# Substitutions at the interface of a minibinder and archaemetzincin

How does a small helical protein hold on to a surface that mixes greasy side chains, exposed backbone and positive charge? Covering hydrocarbon is usually favorable, but every polar group taken out of water needs a new partner. That is the problem at our site on archaemetzincin from Methanotrichaceae. None of these binders has been made or tested; structures and binding effects alike are predictions.

Here is the target: MTTILLQPMGAVDVDLISFLHDELGSLFGAVEVRPEALIPEAARVPGRGQLAGGLVLSALPAPEGAEAVLGVIEEDLFVARTNFVFGLALGRKAMISLARLRQEFYGLPPNQGLLRERAKKEAVHELGHVFGLPHCPNAGCVMRFSRSIRETDFKSSRFCGRCLKTLESSGVLARS

And here is our 80-residue starting binder: MEYILRALAKEQGLDLNFDPEKIEDPEARELAEEFIKARKSGKLEEFFAELRKDFGGLPIHLVIKAFINEILNAMGPNNQ

In silico complex, binder last:
Amino acid sequence: MTTILLQPMGAVDVDLISFLHDELGSLFGAVEVRPEALIPEAARVPGRGQLAGGLVLSALPAPEGAEAVLGVIEEDLFVARTNFVFGLALGRKAMISLARLRQEFYGLPPNQGLLRERAKKEAVHELGHVFGLPHCPNAGCVMRFSRSIRETDFKSSRFCGRCLKTLESSGVLARS
Amino acid sequence: MEYILRALAKEQGLDLNFDPEKIEDPEARELAEEFIKARKSGKLEEFFAELRKDFGGLPIHLVIKAFINEILNAMGPNNQ
């Protein structure tokens, strides 16, 4: 039984996918890593160097018997009237982009540990939306709205007590 | 244009009478308000033509589809 389908879109850092598999599995339950899917060419916006997030999200496979599908993509995403987004969620589909989670994007030396931490925060945040959580006003909660990498780095990768209680009542967390 | 919009909104699950006040992000809310105004005034073609510039001139039906999905995302778990 699978709770989350983890869907690489295009070639994605296999070490990072393995990390997310383990971390999301611990939090939500069984995770299945899908074979790489093609990035939809229709979402590619020449001249921007970015993908239209709404079109990539709609191209994710349906979760079928799983509770959610989480897409992971290396390329940068935007939505209308924005410079970028870290991720999106709609219904039982979510996705995150690694592009702006990497130190290299900001002209800094690579840091795999920081990338992993950032990716976990964004993945958990978008899956929180899939499971019915709105943004949270608590500054340390993973559901806090983040507009910049600095804000992402400030919050934790954990749900606050209130958000956690909501998720427990919905039955999507891993049982122990 | 109204016909295409209605068809794609139905397909993706967007209620075109959605409340823009449910959108927390001010940039997304402003875009939603512009859309509502354009629809009420019969100016949807102008609205999507301007929006299409953000999308590098993609076919208009893809721009409308992207817009619908982005509004649904911006409204969060209670997409109405």
């Amino acid at each position: 039984m699978t709770t989350i389908l983890l869907q690489p879109m295009g070639a994605v850092d296999v070490d990072l996918i393995s990390f997310l598999h383990d971390e999301l599995g611990s939090l939500f339950g069984a995770v299945e890593v899908r074979p790489e899917a093609l990035i939809p060419e229709a979402a590619r916006v020449p001249g921007r160097g970015q993908l239209a997030g709404g079109l990539v999200l709609s191209a994710l496979p349906a979760p079928e018997g799983a509770e959610a599908v989480l897409g992971v993509i290396e390329e940068d995403l935007f939505v209308a009237r924005t410079n970028f987004v870290f991720g999106l969620a709609l219904g039982r589909k979510a996705m995150i982009s690694l592009a702006r989670l990497r130190q290299e994007f900001y002209g800094l030396p690579p840091n795999q540990g920081l990338l992993r931490e950032r990716a976990k925060k964004e993945a958990v945040h978008e899956l929180g939306h899939v499971f019915g959580l709105p943004h949270c006003p608590n500054a340390g909660c993973v559901m806090r709205f983040s507009r910049s990498i600095r804000e992402t780095d400030f919050k934790s990768s954990r749900f606050c007590g209130r958000c956690l209680k909501t998720l427990e009542s919905s039955g999507v967390l891993a049982r122990s | 244009m109204e016909y295409i919009l209605r068809a794609l909104a139905k397909e993706q699950g967007l209620d075109l009478n959605f409340d823009p006040e449910k959108i927390e992000d001010p940039e997304a809310r402003e875009l939603a308000e512009e859309f509502i105004k354009a629809r009420k005034s019969g100016k949807l073609e102008e609205f999507f033509a301007e929006l299409r510039k953000d999308f590098g001139g993609l076919p208009i039906h893809l721009v409308i589809k992207a817009f619908i999905n982005e509004i649904l995302n911006a409204m969060g778990p209670n997409n109405q």

Each step alters the best design so far, the working design, and is compared with it.

## L31->D and P77->S

With L31->D and P77->S, the modelled complex seems far more loosely bound. Beforehand, L31 in the binder's second helix rests against target R81, and loop residue P77 against target G132. The variant has no reliable placement, so we cannot trace new contacts or divide the blame.

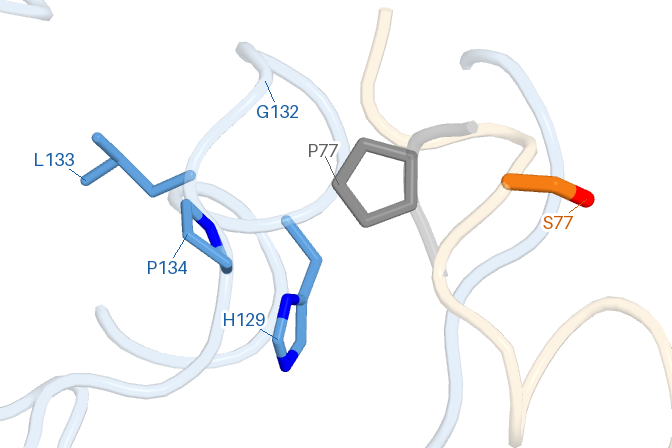
P77->S, with the old side chain gray, the new one orange, and target H129, G132, L133 and P134 blue. Each close-up shows one of several predicted models, with close polar atoms joined by dashes; some don't hold up in repeat predictions, and the text doesn't count them.

## L62->F

L62->F is predicted to reduce affinity sharply. Binder L62, in the fourth helix, meets target L55, leucine against leucine. A rigid ring may be too bulky here, although the variant's position is too uncertain to tell.

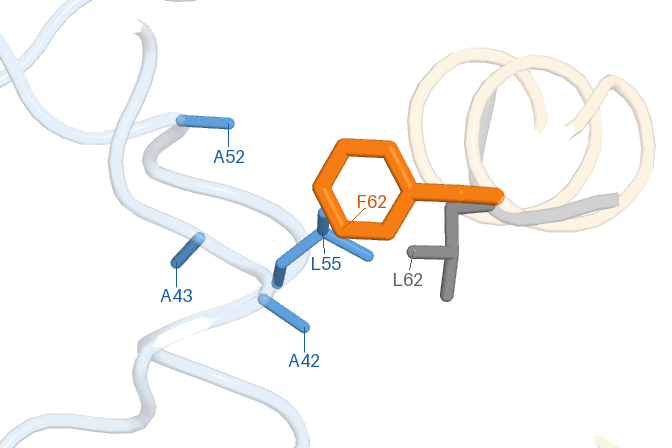
L62->F, laid onto the earlier pose, beside target A42, A43, A52 and L55.

## L58->F

Carrying L58->F, the computed complex appears much less stable than the working design. The binder's loop leucine only grazes target A42, R44, V45 and L55. A larger residue could in principle reach further, yet no convincing arrangement emerges.

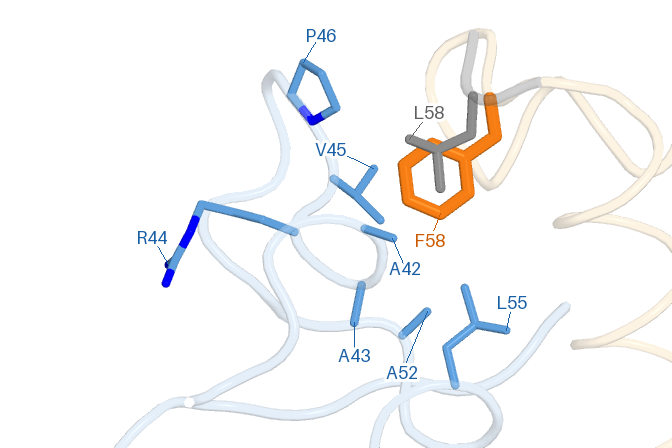
L58->F near target A42, R44, V45 and L55.

## N69->I

With N69->I, the predicted complex seems far more tightly bound. The asparagine, in the fourth helix, touches target G54 and L90 and hydrogen-bonds to the G54 backbone. Isoleucine simply lies against G54, while binder K65 gains a hydrogen bond to target S58. Glycine leaves a flat patch that a nonpolar side chain plausibly covers better. We carry I69 forward.

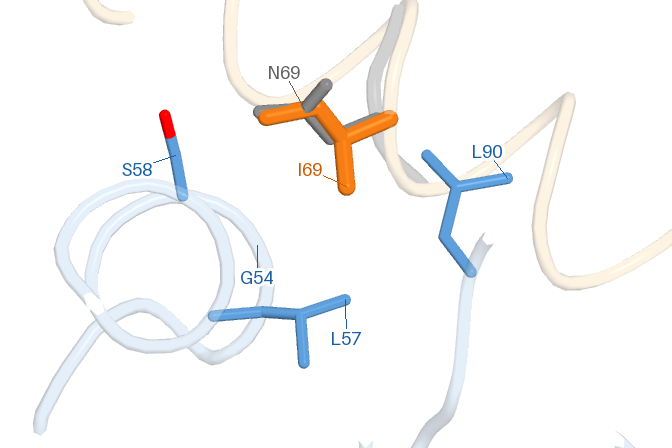
N69->I among target G54, L57, S58 and L90.

## E24->Y and N73->Y

Together, E24->Y and N73->Y greatly lower predicted affinity. Binder loop position 24 loses its hydrogen bond to target H135. Position 73, in the fourth helix, touches target L88 and A89 but no longer bonds to the A89 backbone. New contacts from the binder's tail to target H129 and P134 apparently cannot compensate.

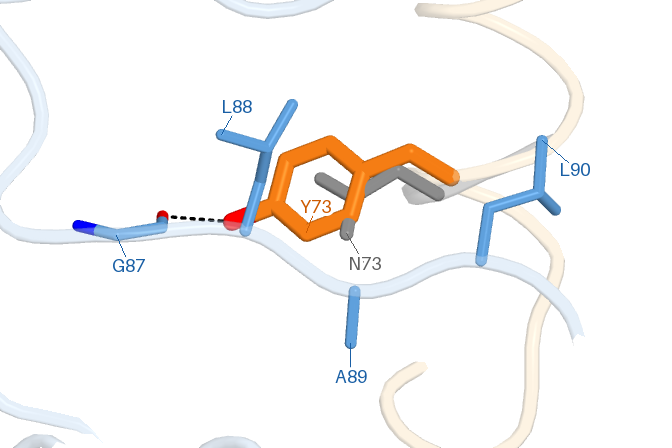
N73->Y beside target G87, L88, A89 and L90.

## D54->Y and A66->R

Carrying D54->Y and A66->R, the modelled complex appears far less stable. In the working design, third-helix D54 only brushes the target around A80 and R81, while fourth-helix A66 sits against target L55. A long, charged arginine could be awkward beside that leucine, but we have no dependable pose and cannot separate the substitutions.

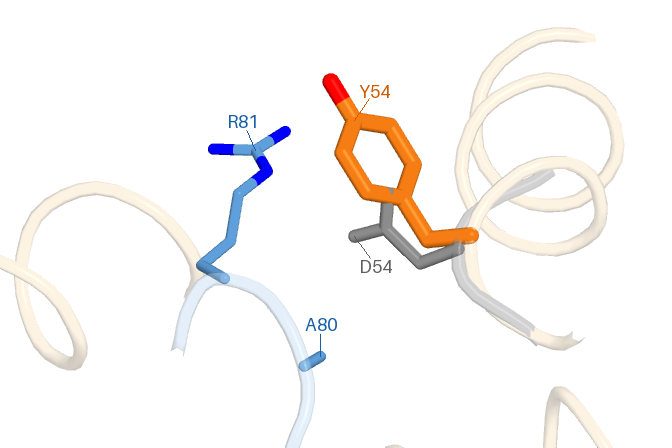
D54->Y, laid onto the earlier pose, near target A80 and R81.

## D54->Q

With D54->Q, the computed complex seems just as tightly bound. Glutamine turns a glancing contact into a hydrogen bond with the backbone of target R81, perhaps only repaying the cost of shedding water. The working design stays as it is.

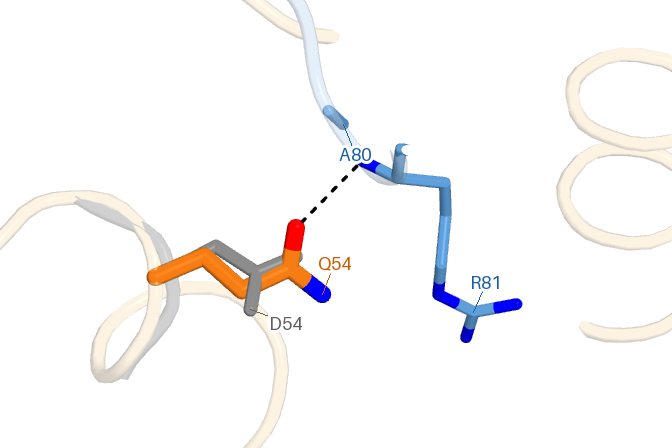
D54->Q beside target A80 and R81.

## E70->L

E70->L is predicted to be a strongly affinity-reducing change. Both side chains reach from the fourth helix to target V79 and A80, but only glutamate hydrogen-bonds to the A80 backbone. Leucine probably covers a polar backbone group without offering it a partner.

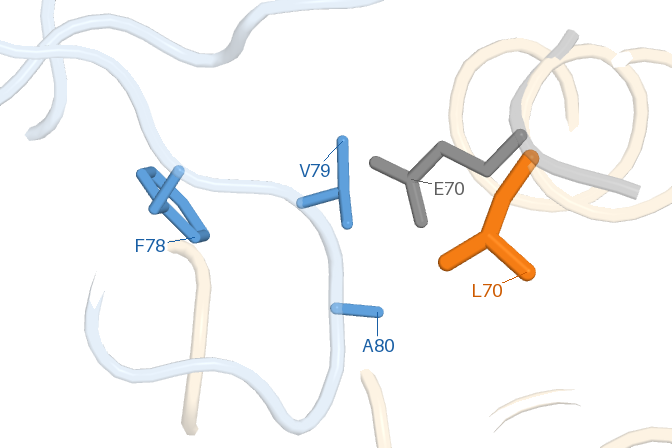
E70->L against target F78, V79 and A80.

## D54->E and M75->L

Carrying D54->E and M75->L, the predicted complex appears more stable than the working design. One methylene longer than aspartate, glutamate lies along target R81, bonds to its backbone and forms a salt bridge with its side chain. Binder I69 also picks up target L90.

Position 75, in the fourth helix, has no lasting target contact either way, so E54 is the likelier cause, though this step doesn't isolate it. We keep both substitutions.

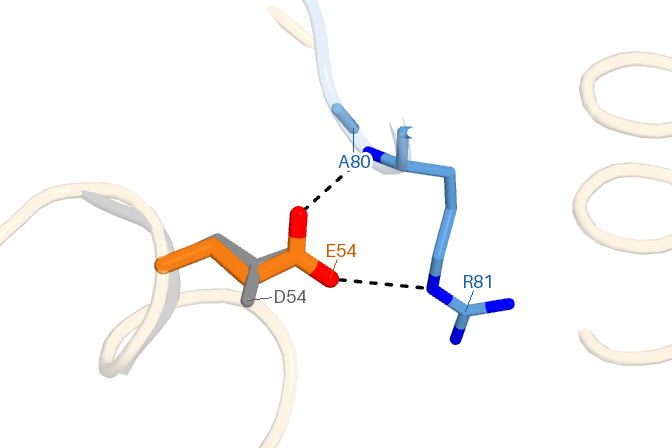
D54->E beside target A80 and R81.

## E24->R

With E24->R, the modelled complex seems more loosely bound. The hydrogen bond to target H135 disappears, arginine finds no steady partner, and neighboring binder D25 loses its packing against target F145. Reversing the charge may unsettle this whole stretch of loop.

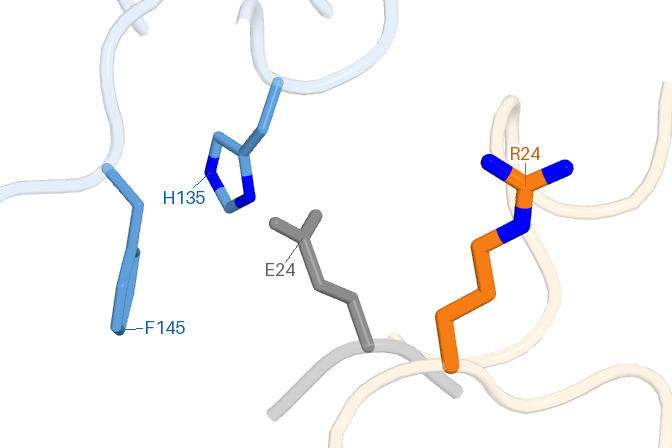
E24->R near target H135 and F145.

## L58->W and P77->T

The pair L58->W and P77->T cuts predicted affinity severely. Where leucine hardly reaches, tryptophan contacts target A42, A43, V45, A52 and L55. Threonine trades target G132 for H129 and a backbone hydrogen bond with H135. But binder L62 and A66 leave target L55, and binder K65 loses its bond to target S58. The big ring may be prying the fourth helix away.

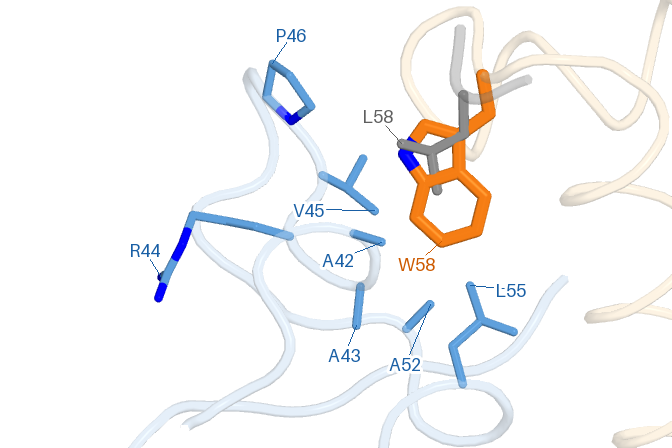
L58->W among target A42, A43, V45, A52 and L55.

## L31->Y and L62->V

Carrying L31->Y and L62->V, the computed complex appears much less stable. Tyrosine keeps target R81 and adds A80, valine still meets target L55, and binder P77 gains target H129. These contacts don't explain the loss.

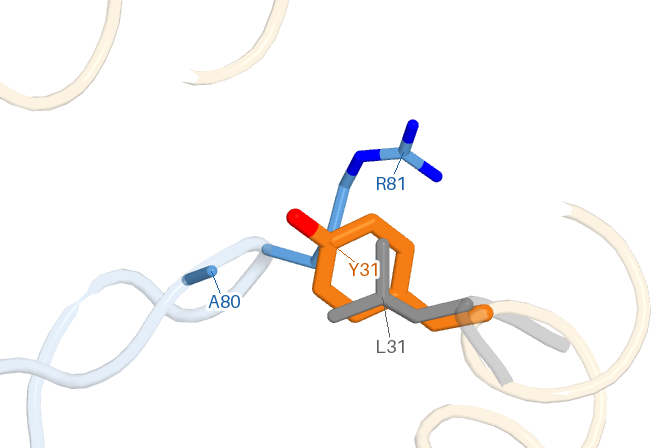
L31->Y beside target A80 and R81.

## K37->E and I69->V

With K37->E and I69->V, the predicted complex seems about as tightly bound. Position 37, in the second helix, has no regular target partner before or after. Valine gives up target L90 but still covers G54, which suggests that a smaller branched residue can serve. Neither substitution is carried forward.

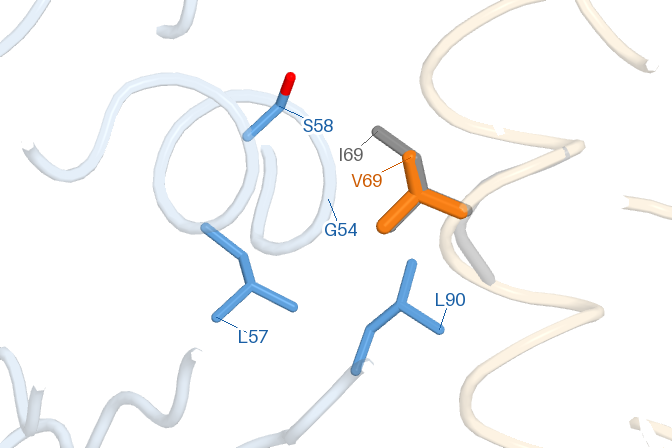
I69->V among target G54, L57, S58 and L90.

## I69->L

I69->L is predicted to reduce affinity. Leucine keeps target G54 and loses L90, but so does valine, so that loss alone is a poor explanation. Here, binder L62 also comes off target L55. Isoleucine and valine branch next to the backbone; leucine branches further out and may shift how the helix sits.

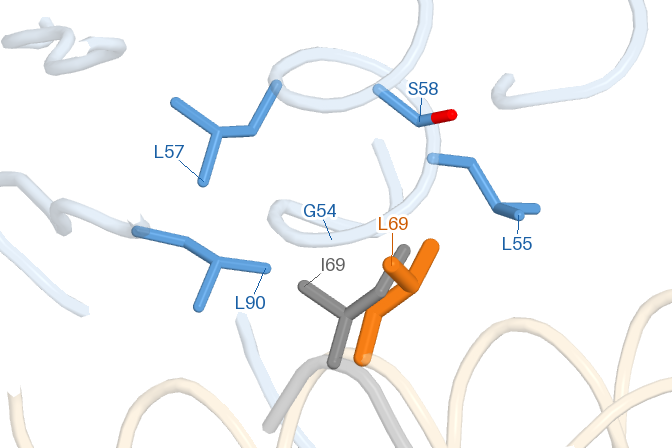
I69->L among target G54, L55, L57, S58 and L90.

## F55->L and N73->R

Carrying F55->L and N73->R, the modelled complex appears far less stable. Binder F55, in the third helix, spans target A52, F78 and A80; leucine reaches only F78. Arginine preserves the asparagine's contacts and adds packing against target A89 and L90, and the binder's tail gains contacts too. However, binder E24 loses target H135, and binder D25 loses target F145 and R147. Either the missing ring or the disengaged loop could account for the drop.

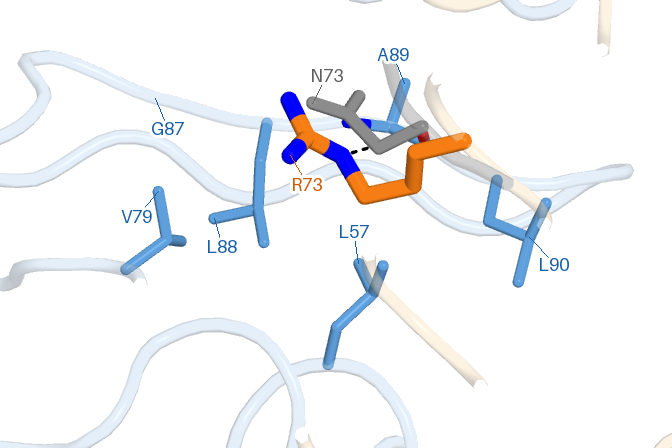
N73->R near target V79, L88, A89 and L90.

## E54->Q and F55->L

With E54->Q and F55->L, the computed complex seems much more loosely bound. Glutamine retains the backbone bond to target R81 but forfeits the packing and salt bridge, and leucine again touches only target F78. Two large losses now share F55->L, which casts suspicion on it, although it never appears alone.

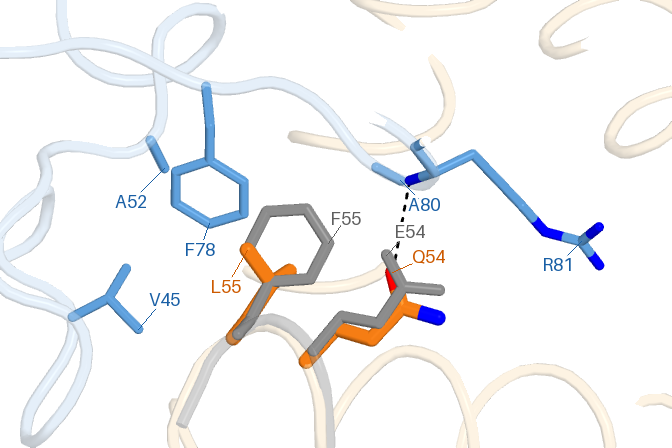
E54->Q and F55->L beside target A52, F78, A80 and R81.

## E34->D

E34->D is predicted to be roughly affinity-neutral. From the second helix, either acid forms a salt bridge with target R81, so charge seems to matter more than length here. The working design keeps E34.

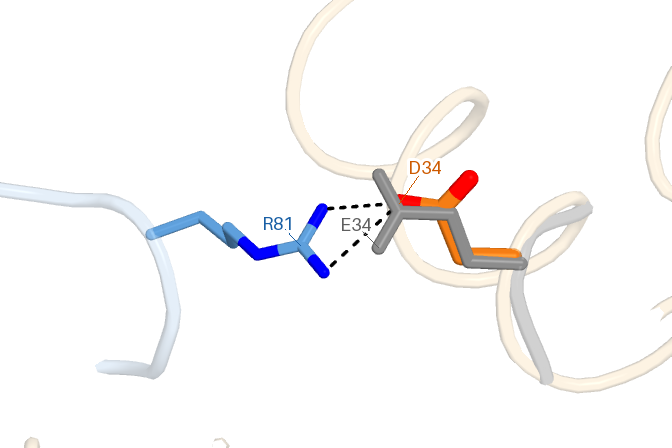
E34->D beside target R81.

## E27->Q and L72->I

Carrying E27->Q and L72->I, the modelled complex appears less stable. Second-helix E27 only skims target R81, T82 and R147, whereas glutamine bonds to the R81 backbone. Fourth-helix position 72 touches target L90 either way. The contacts offer no clear cause, though removing a negative charge near arginines could contribute.

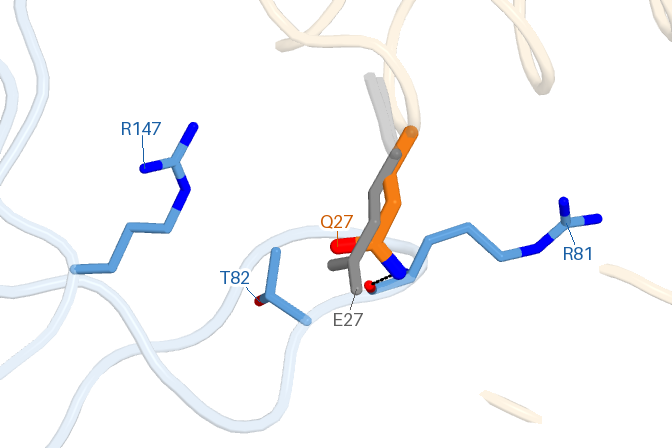
E27->Q near target R81, T82 and R147.

## The design with N69->I, D54->E and M75->L

The best design overall carries N69->I, D54->E and M75->L. It is predicted to bind far better than the start, with a confidently modelled interface.

Its sequence is: MEYILRALAKEQGLDLNFDPEKIEDPEARELAEEFIKARKSGKLEEFFAELRKEFGGLPIHLVIKAFIIEILNALGPNNQ

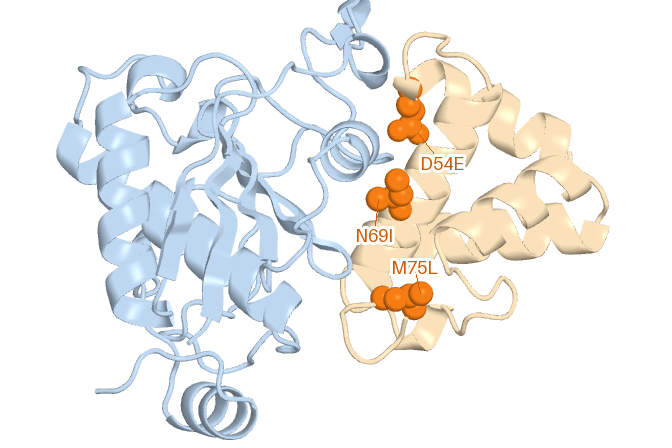
The whole final complex, target pale blue and binder pale orange, with binder E54, I69 and L75 as orange spheres.

So what does this target want? Over its G54, the predictions favor a nonpolar residue branched near the backbone at binder position 69: isoleucine, or possibly valine. Around target R81, they favor glutamate at binder position 54 and either acid at 34, with L31 alongside.

The favored design puts binder L62 and A66 against target L55, binder L72 against target L90, and the aromatic binder F55 across target A52, F78 and A80. It also supplies polar partners: binder E70 and N73 for the target backbone at A80 and A89, binder K65 for target S58, and binder E24 and D25 for target H135 and R147.

On the binder, the predictions argue against aromatic bulk at 58 or 62, leucine at 69 or 70, and arginine at 24. They also suggest judging any new contact by what happens to the rest of the interface.